# Editing a minibinder against a Rothia DUF2218 protein

The binder covers a mostly helical surface of a DUF2218 domain-containing protein from Rothia. The patch is rich in arginine and lysine, with histidines, glutamines and a phenylalanine among them.

Target sequence: MSDYPAPETLHHTSRAVVETSRPQRYVKQMVSHMGRKIPIEQIPGGHRLTFNRDNVFRGYADLLVDDAQDDAARLLLLAYGTDAQNLTAVERALGNHLERFGEREGLKVNFS

Starting binder, 82 residues: PIEEIIEGIEAALEMWPDMDIEDFITQIRLVVEDDLDPNDPEGRELRRLVLDFLEFLRKNAGSNKDKALEYIQQFLAFLKSQ

Folding the sequences together gives this model.
Amino acid sequence: MSDYPAPETLHHTSRAVVETSRPQRYVKQMVSHMGRKIPIEQIPGGHRLTFNRDNVFRGYADLLVDDAQDDAARLLLLAYGTDAQNLTAVERALGNHLERFGEREGLKVNFS
Amino acid sequence: PIEEIIEGIEAALEMWPDMDIEDFITQIRLVVEDDLDPNDPEGRELRRLVLDFLEFLRKNAGSNKDKALEYIQQFLAFLKSQ
């Protein structure tokens, strides 16, 4: 289904960089859990989540792994919203899930 | 290695209200696959123990989350006693 605007047309955006020793595990966990609720597609470098719950399209999130170096791997989170309120909703959904999965490692997600 | 499994289970339980039992099983399989070295005999034995528990959980709890949680807490207590 391609009924939604292309991500590049959404002008409310933010990003977070999360350093972690196990980025692939968190990606797999988030994709498995959140994919039960919302559409997820593979994209270069990771996954795109479509925040369309309850037939209300709020935006997208890209969950990307930058692991060119073994122990310097990072998660890059790109959030896209149809407006500022929806951008915040996307940020909270993505950030809260990752912080919960990574609580023992002390992961903090800060969008800017 | 056993601390990694304990941490993985505890992290998944913080999400428990938002999970069904199969989601939980999948989450723990991912922890096992990523955190245990299949070339280490202790890692292999722990992997076997955890996967056997997950099969027991599926077989004996079905979709009953209250029963599943009871079994998970018992397994956690066992792991912590090792």

All structures and binding outcomes here come from computation, with no experiment behind them. Each candidate is compared with the parent, the best design so far. Edited residues belong to the binder, and the partners they touch belong to the target.

## D20L/L30M/D35N

Loop residue Asp20 grazes Arg36. In helix 2, Leu30 rests against Lys28 and Gln29, and Asp35 forms salt bridges with Arg22 and Arg25. Does the binder attach better after D20L/L30M/D35N?

No, it is predicted to attach less well, with no reliable pose. Removing acids beside arginines may be the cost, though no edit is isolated.

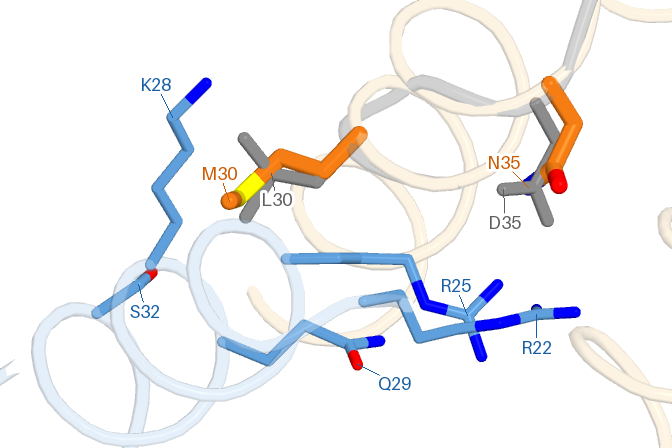
L30M and D35N on the parent's pose near target Arg22, Arg25, Lys28 and Gln29, with old side chains gray, new ones orange and target residues blue. Dashes in these pictures mark polar contacts in a single prediction; the text goes by what most predictions agree on, which may be fewer bonds.

## E10K/D34Y

Glu10, in helix 1, pairs with Arg104, while Asp34, in helix 2, leans on Arg25. Does E10K/D34Y improve affinity?

No, predicted affinity drops, and the placement becomes uncertain. Both edits make the binder less negative, which probably suits this basic surface poorly.

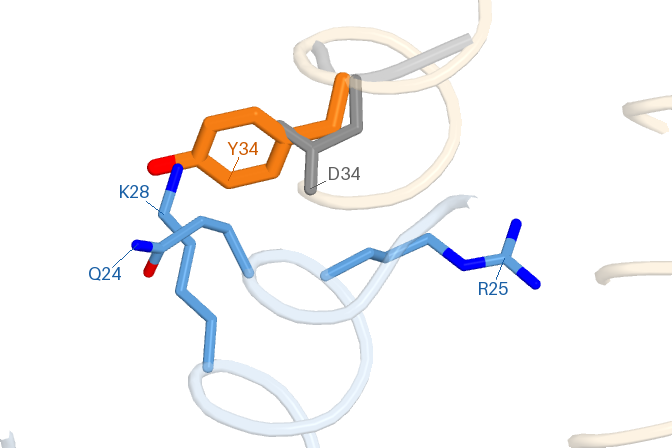
D34Y on the parent's pose, near target Gln24, Arg25 and Lys28.

## D18L/Q27H

Loop residue Asp18 forms a salt bridge with Arg100. Gln27, in helix 2, hydrogen-bonds to Gln29 and lies against Phe101. Would D18L/Q27H make the binder better?

Probably not; it looks unchanged in the model, and the parent stays. In a different pose, Leu18 meets Lys28 and His27 contacts Gln29 and Phe101. New packing may offset the lost polar bonds.

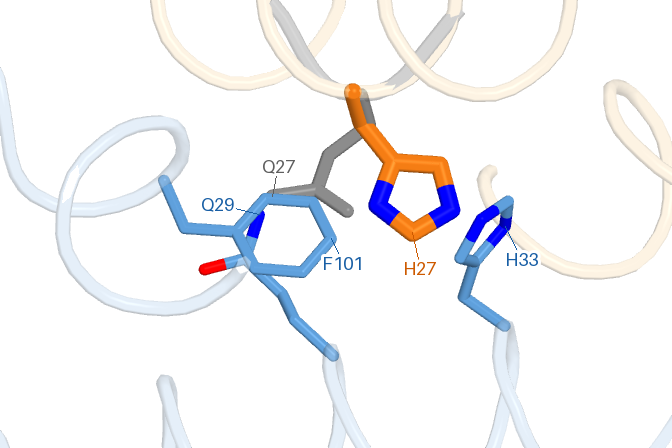
Q27H near target Gln29, His33 and Phe101, with the parent laid onto the new pose.

## D23W

Asp23, in helix 2, hydrogen-bonds to His33 and pairs with Arg36. How does D23W compare with the parent in affinity?

It is predicted to fall short, and no dependable pose emerges. Tryptophan adds bulk and removes the charge; either could disturb this polar site.

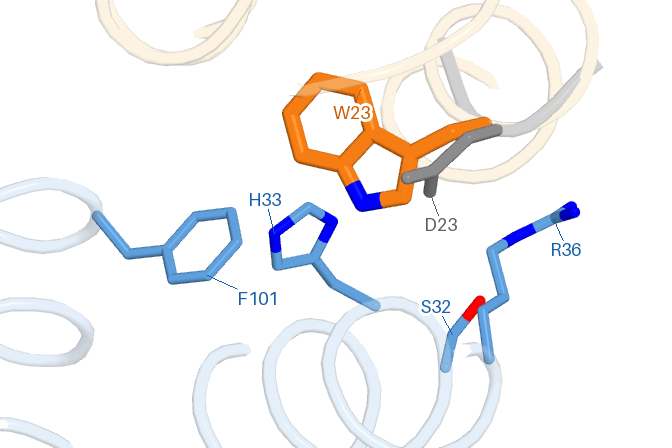
D23W on the parent's pose, near target Ser32, His33, Arg36 and Phe101.

## D23N

With Asp23 still holding His33 and Arg36, is D23N a weaker or stronger partner?

Weaker, the prediction suggests, again without a settled pose. Asparagine is about aspartate's size but neutral, so the charge facing target Arg36 probably explains both losses at this position.

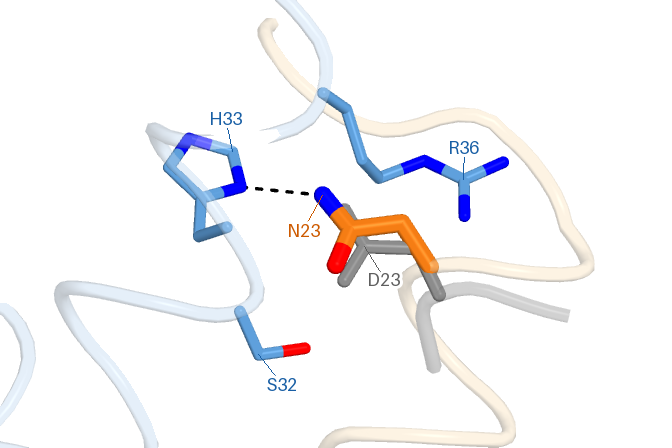
D23N beside target Ser32, His33 and Arg36.

## E10W/T26K

Glu10 pairs with Arg104, and Thr26, in helix 2, brushes Ser32 and Arg36. Does E10W/T26K help the binder attach?

No, modelled attachment is poorer and the pose unclear. Losing a salt bridge could be responsible, as could placing lysine near an arginine.

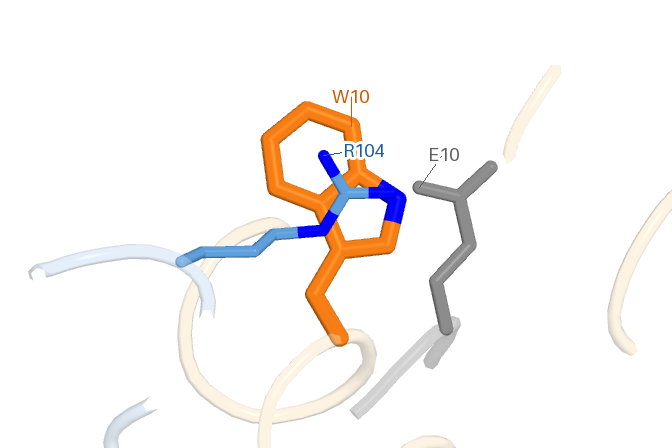
E10W beside target Arg104.

## M15W/V31W

Met15, in helix 1, nestles against His33, Arg100 and Phe101, while Val31, in helix 2, touches Arg25. Does affinity improve with M15W/V31W?

No, computed affinity drops sharply, with no trustworthy pose. One or both tryptophans may be too large to fit.

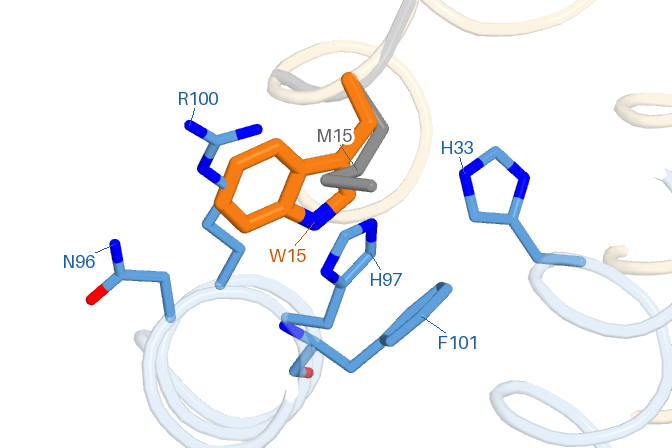
M15W on the parent's pose, near target His33, His97, Arg100 and Phe101.

## L30D

Leu30 lies against Lys28 and Gln29. Would L30D make a better binder?

Probably not; the prediction is about level, so the parent stays. The binder sits differently, with Asp30 touching His33 and His97 and pairing with Arg100. This salt bridge elsewhere may compensate for the original packing.

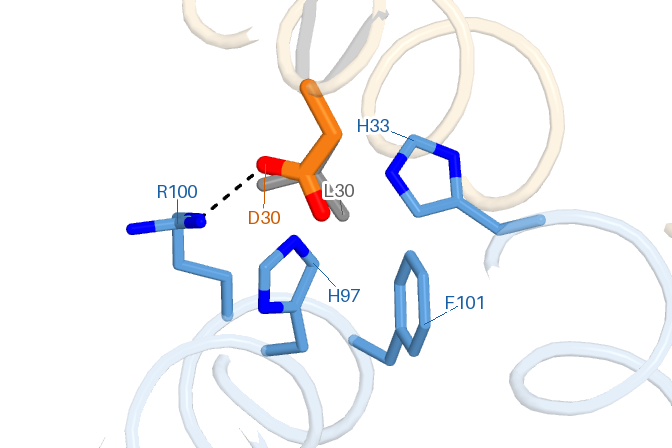
L30D near target His33, His97 and Arg100, with the parent laid onto the new pose.

## E7D/A11G/E14R

Along helix 1, Glu7 rests on Arg104, Ala11 grazes Arg100 and Phe101, and Glu14 sits near the like-charged Glu103. How does E7D/A11G/E14R compare with the parent?

It outperforms the parent in predicted affinity and replaces it. Asp7 adds salt bridges to Arg22 and Arg25, while Gly11 still makes only glancing contact. Arg14 pairs with Glu103 and hydrogen-bonds to the backbone of Arg100. Elsewhere, binder Met19 reaches His33 and binder Thr26 bonds to Arg36. Better charge matching is the likely reason, though no single edit can take the credit.

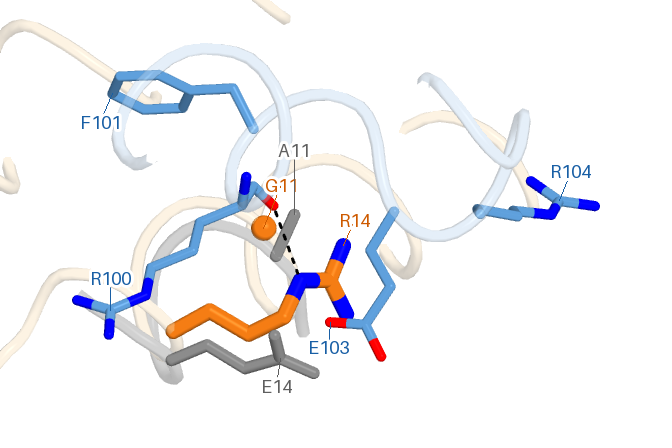
E14R and A11G near target Arg100, Phe101, Glu103 and Arg104.

## E4D/R14W/D18Q

Glu4, in helix 1, pairs with Arg22, Arg14 holds Glu103 and Arg100, and Asp18 now has a backbone-mediated hydrogen bond with Lys37. Is E4D/R14W/D18Q weaker or stronger?

Much weaker, by prediction, and its placement is unresolved. Tryptophan cannot form the salt bridge with target Glu103, although the other edits may contribute.

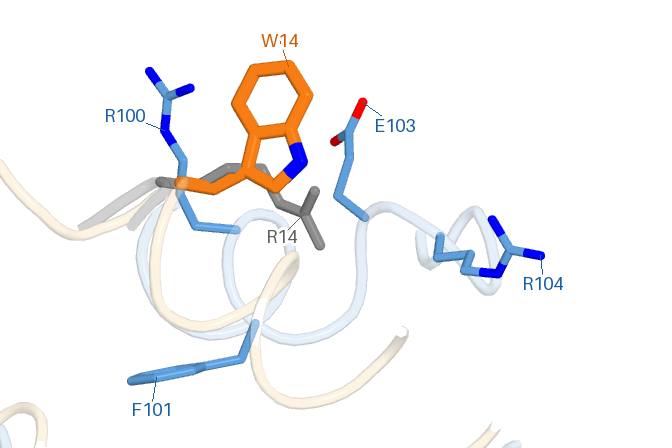
R14W near target Arg100, Glu103 and Arg104.

## D34E

Asp34 now forms a salt bridge with Lys28. Does the binder attach better after D34E?

Yes, it is expected to attach better, and it becomes the parent. Glu34 keeps the bridge and packs against Arg25 and Lys28, though binder Met19 leaves His33. The extra methylene seems to add contact without sacrificing charge.

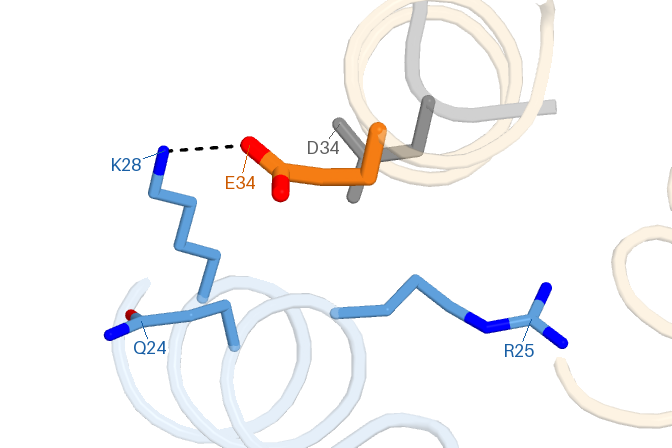
D34E beside target Gln24, Arg25 and Lys28.

## T26D

In this parent, Thr26 only skims Ser32. Does T26D improve affinity?

No, predicted affinity is steady, and the edit is not kept. Asp26 pairs with Arg36, and binder Met19 returns to His33. A further acid may add little where binder Asp23 already engages that arginine.

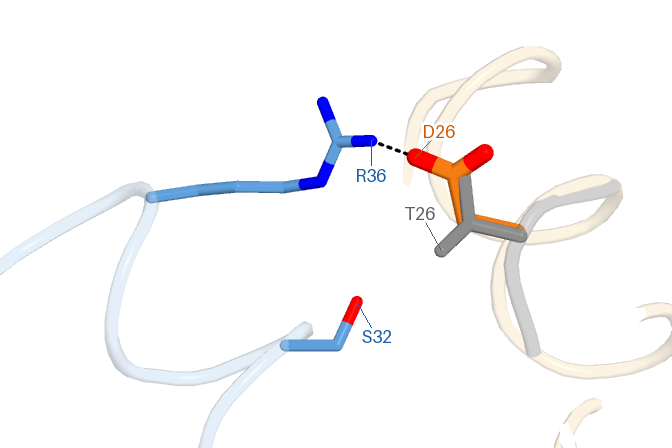
T26D beside target Ser32 and Arg36.

## D7W/G8D/R14Y

Asp7 pairs with Arg22, Arg25 and Arg104, neighbouring Gly8 grazes Arg25, and Arg14 grips Glu103 and Arg100. Would D7W/G8D/R14Y make the binder better?

Probably not; it looks far worse in the model. Trp7 lies against the same arginines and Tyr26, Asp8 pairs with Arg25, and Tyr14 packs against Glu103 and Arg104. Binder Gln27, Leu30 and Glu34 each lose contacts. Aromatic packing and the added acid apparently cannot replace the original salt bridges.

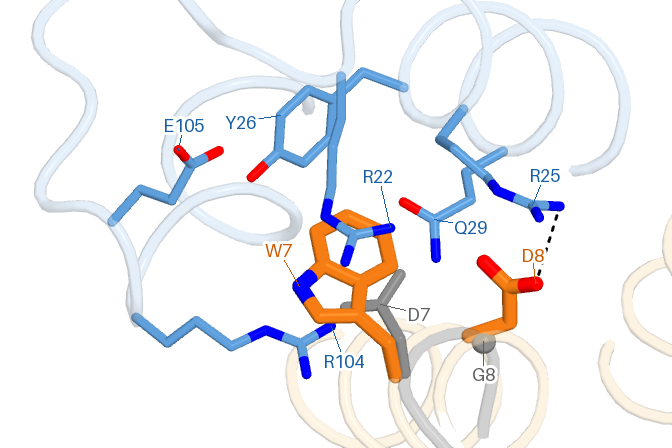
D7W and G8D near target Arg22, Arg25, Tyr26 and Arg104, with the parent laid onto the new pose.

## A12S/E45A

Ala12, in helix 1, brushes Phe101, while Glu45, in helix 3, has no lasting target contact. How does A12S/E45A compare in affinity?

It is predicted to outperform the parent, and both edits carry forward. Ser12 only grazes Gln29 and Phe101, and Ala45 stays off the interface, so the contacts do not explain the gain.

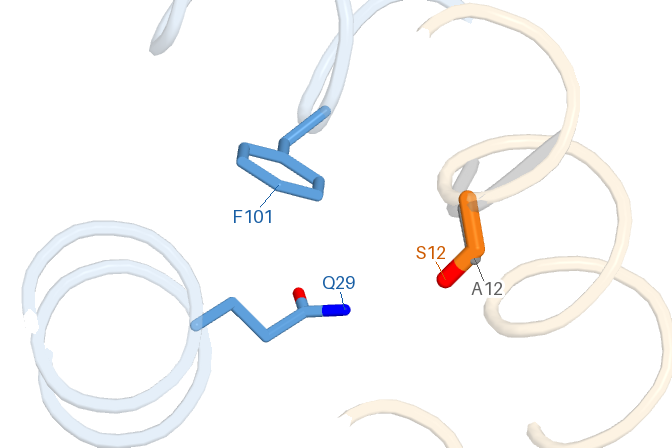
A12S beside target Gln29 and Phe101.

## L30I

Leu30 now packs only against Lys28. Is L30I a weaker or stronger partner?

Stronger, according to the model, making it the new parent. Ile30 touches both Lys28 and Gln29. Branching closer to the backbone may fit this spot more snugly.

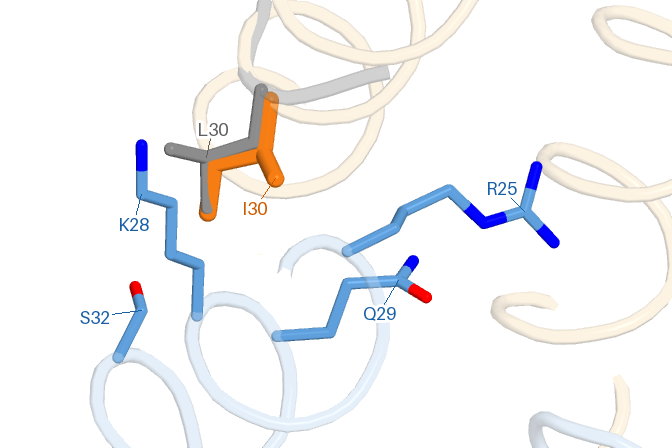
L30I near target Arg25, Lys28, Gln29 and Ser32.

## D7E/L51Y

Asp7 pairs with Arg22 and Arg25 and rests on Arg104; Leu51, in helix 3, has no regular target partner. Does D7E/L51Y improve attachment?

No, the binder is predicted to attach less well. Glu7 keeps Arg104 but loses the salt bridges, suggesting that the shorter acid is better placed. Tyr51 remains off the interface but could affect the fold.

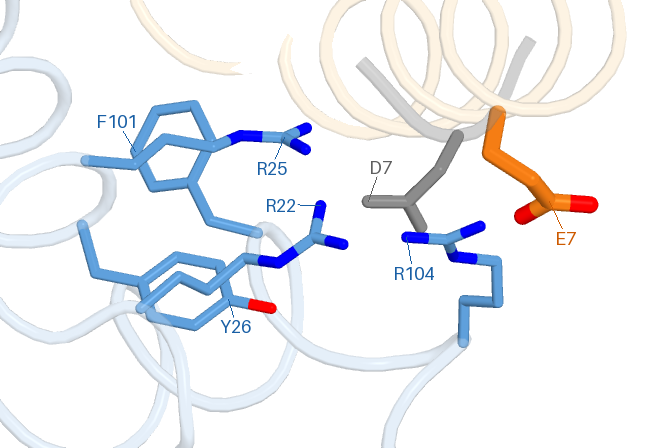
D7E near target Arg22, Arg25 and Arg104.

## M15E/Q27Y

Met15 lies against His97, Arg100 and Phe101, while Gln27 hydrogen-bonds to Gln29 and touches Phe101. Does M15E/Q27Y raise affinity?

No, modelled affinity drops. The pose changes, taking Glu15 to Arg25, Lys28 and Ser32. Tyr27 packs against Gln29, Ser32, His33 and Phe101 without the hydrogen bonds. A charge may be unwelcome in methionine's old site, but the edits' effects cannot be separated.

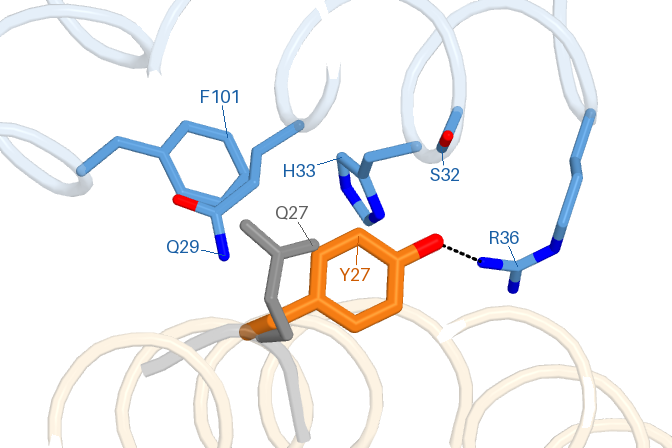
Q27Y near target Gln29, Ser32, His33 and Phe101, with the parent laid onto the new pose.

## M15L/D18E

Met15 rests on His97, Arg100 and Phe101, and Asp18 scarcely reaches His33 and Lys37. Would M15L/D18E make the binder better?

Probably, yes: predicted binding improves, and both edits are kept. Leu15 retains methionine's partners. Glu18 hydrogen-bonds to His33 and His97 and pairs with Lys37, though a backbone-mediated bond between binder Glu3 and Arg104 disappears. The longer acid's reach plausibly helps, but leucine may contribute too.

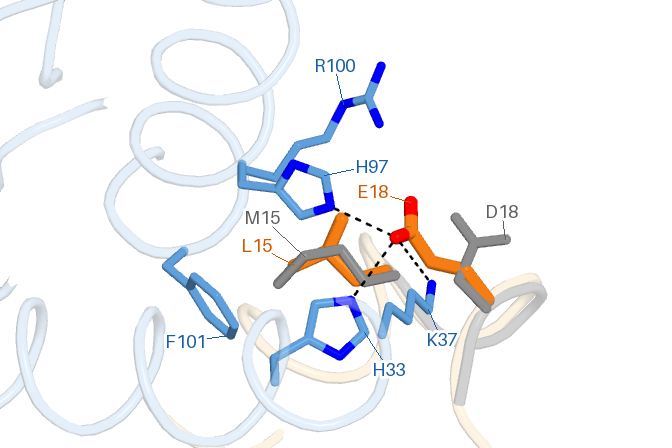
M15L and D18E near target His33, Lys37, His97, Arg100 and Phe101.

## The resulting design

The best design carries E7D/A11G/A12S/E14R/M15L/D18E/L30I/D34E/E45A. It is predicted to bind far better than the start, with a confidently modelled interface.

Final sequence: PIEEIIDGIEGSLRLWPEMDIEDFITQIRIVVEEDLDPNDPEGRALRRLVLDFLEFLRKNAGSNKDKALEYIQQFLAFLKSQ

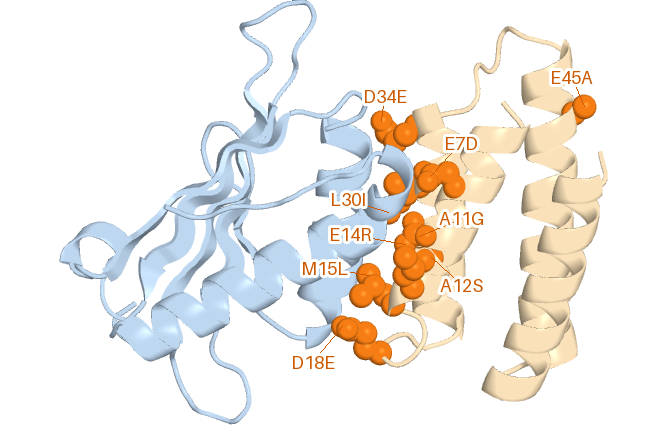
The whole final complex, with the target pale blue, the binder pale orange and side chains that differ from the start as orange spheres.

## What does this target want from a binder?

The predictions favor well-placed acids: binder Glu4, Asp7 and Asp35 at the target's Arg22 and Arg25, Asp23 at His33 and Arg36, Glu34 at Lys28, and Glu18 at Lys37 and the histidines. Length appears to matter, with aspartate favored at 7 and glutamate at 18 and 34, though only the change at 34 is isolated. Opposite the target's acidic Glu103, the favored designs carry arginine at 14.

Between these charges, the models favor moderately sized nonpolar binder residues: Leu15 and Met19 against target Phe101 and the histidines, Ile30 against Lys28 and Gln29, and Val31 against Arg25. Binder Gln27 and Thr26 add hydrogen bonds to Gln29 and Arg36, respectively.

The predictions argue against neutralizing binder Asp23, placing lysine near the target's arginines, or adding bulky aromatics at the interface. Every candidate that introduces tryptophan or tyrosine fares worse, though most carry other edits too.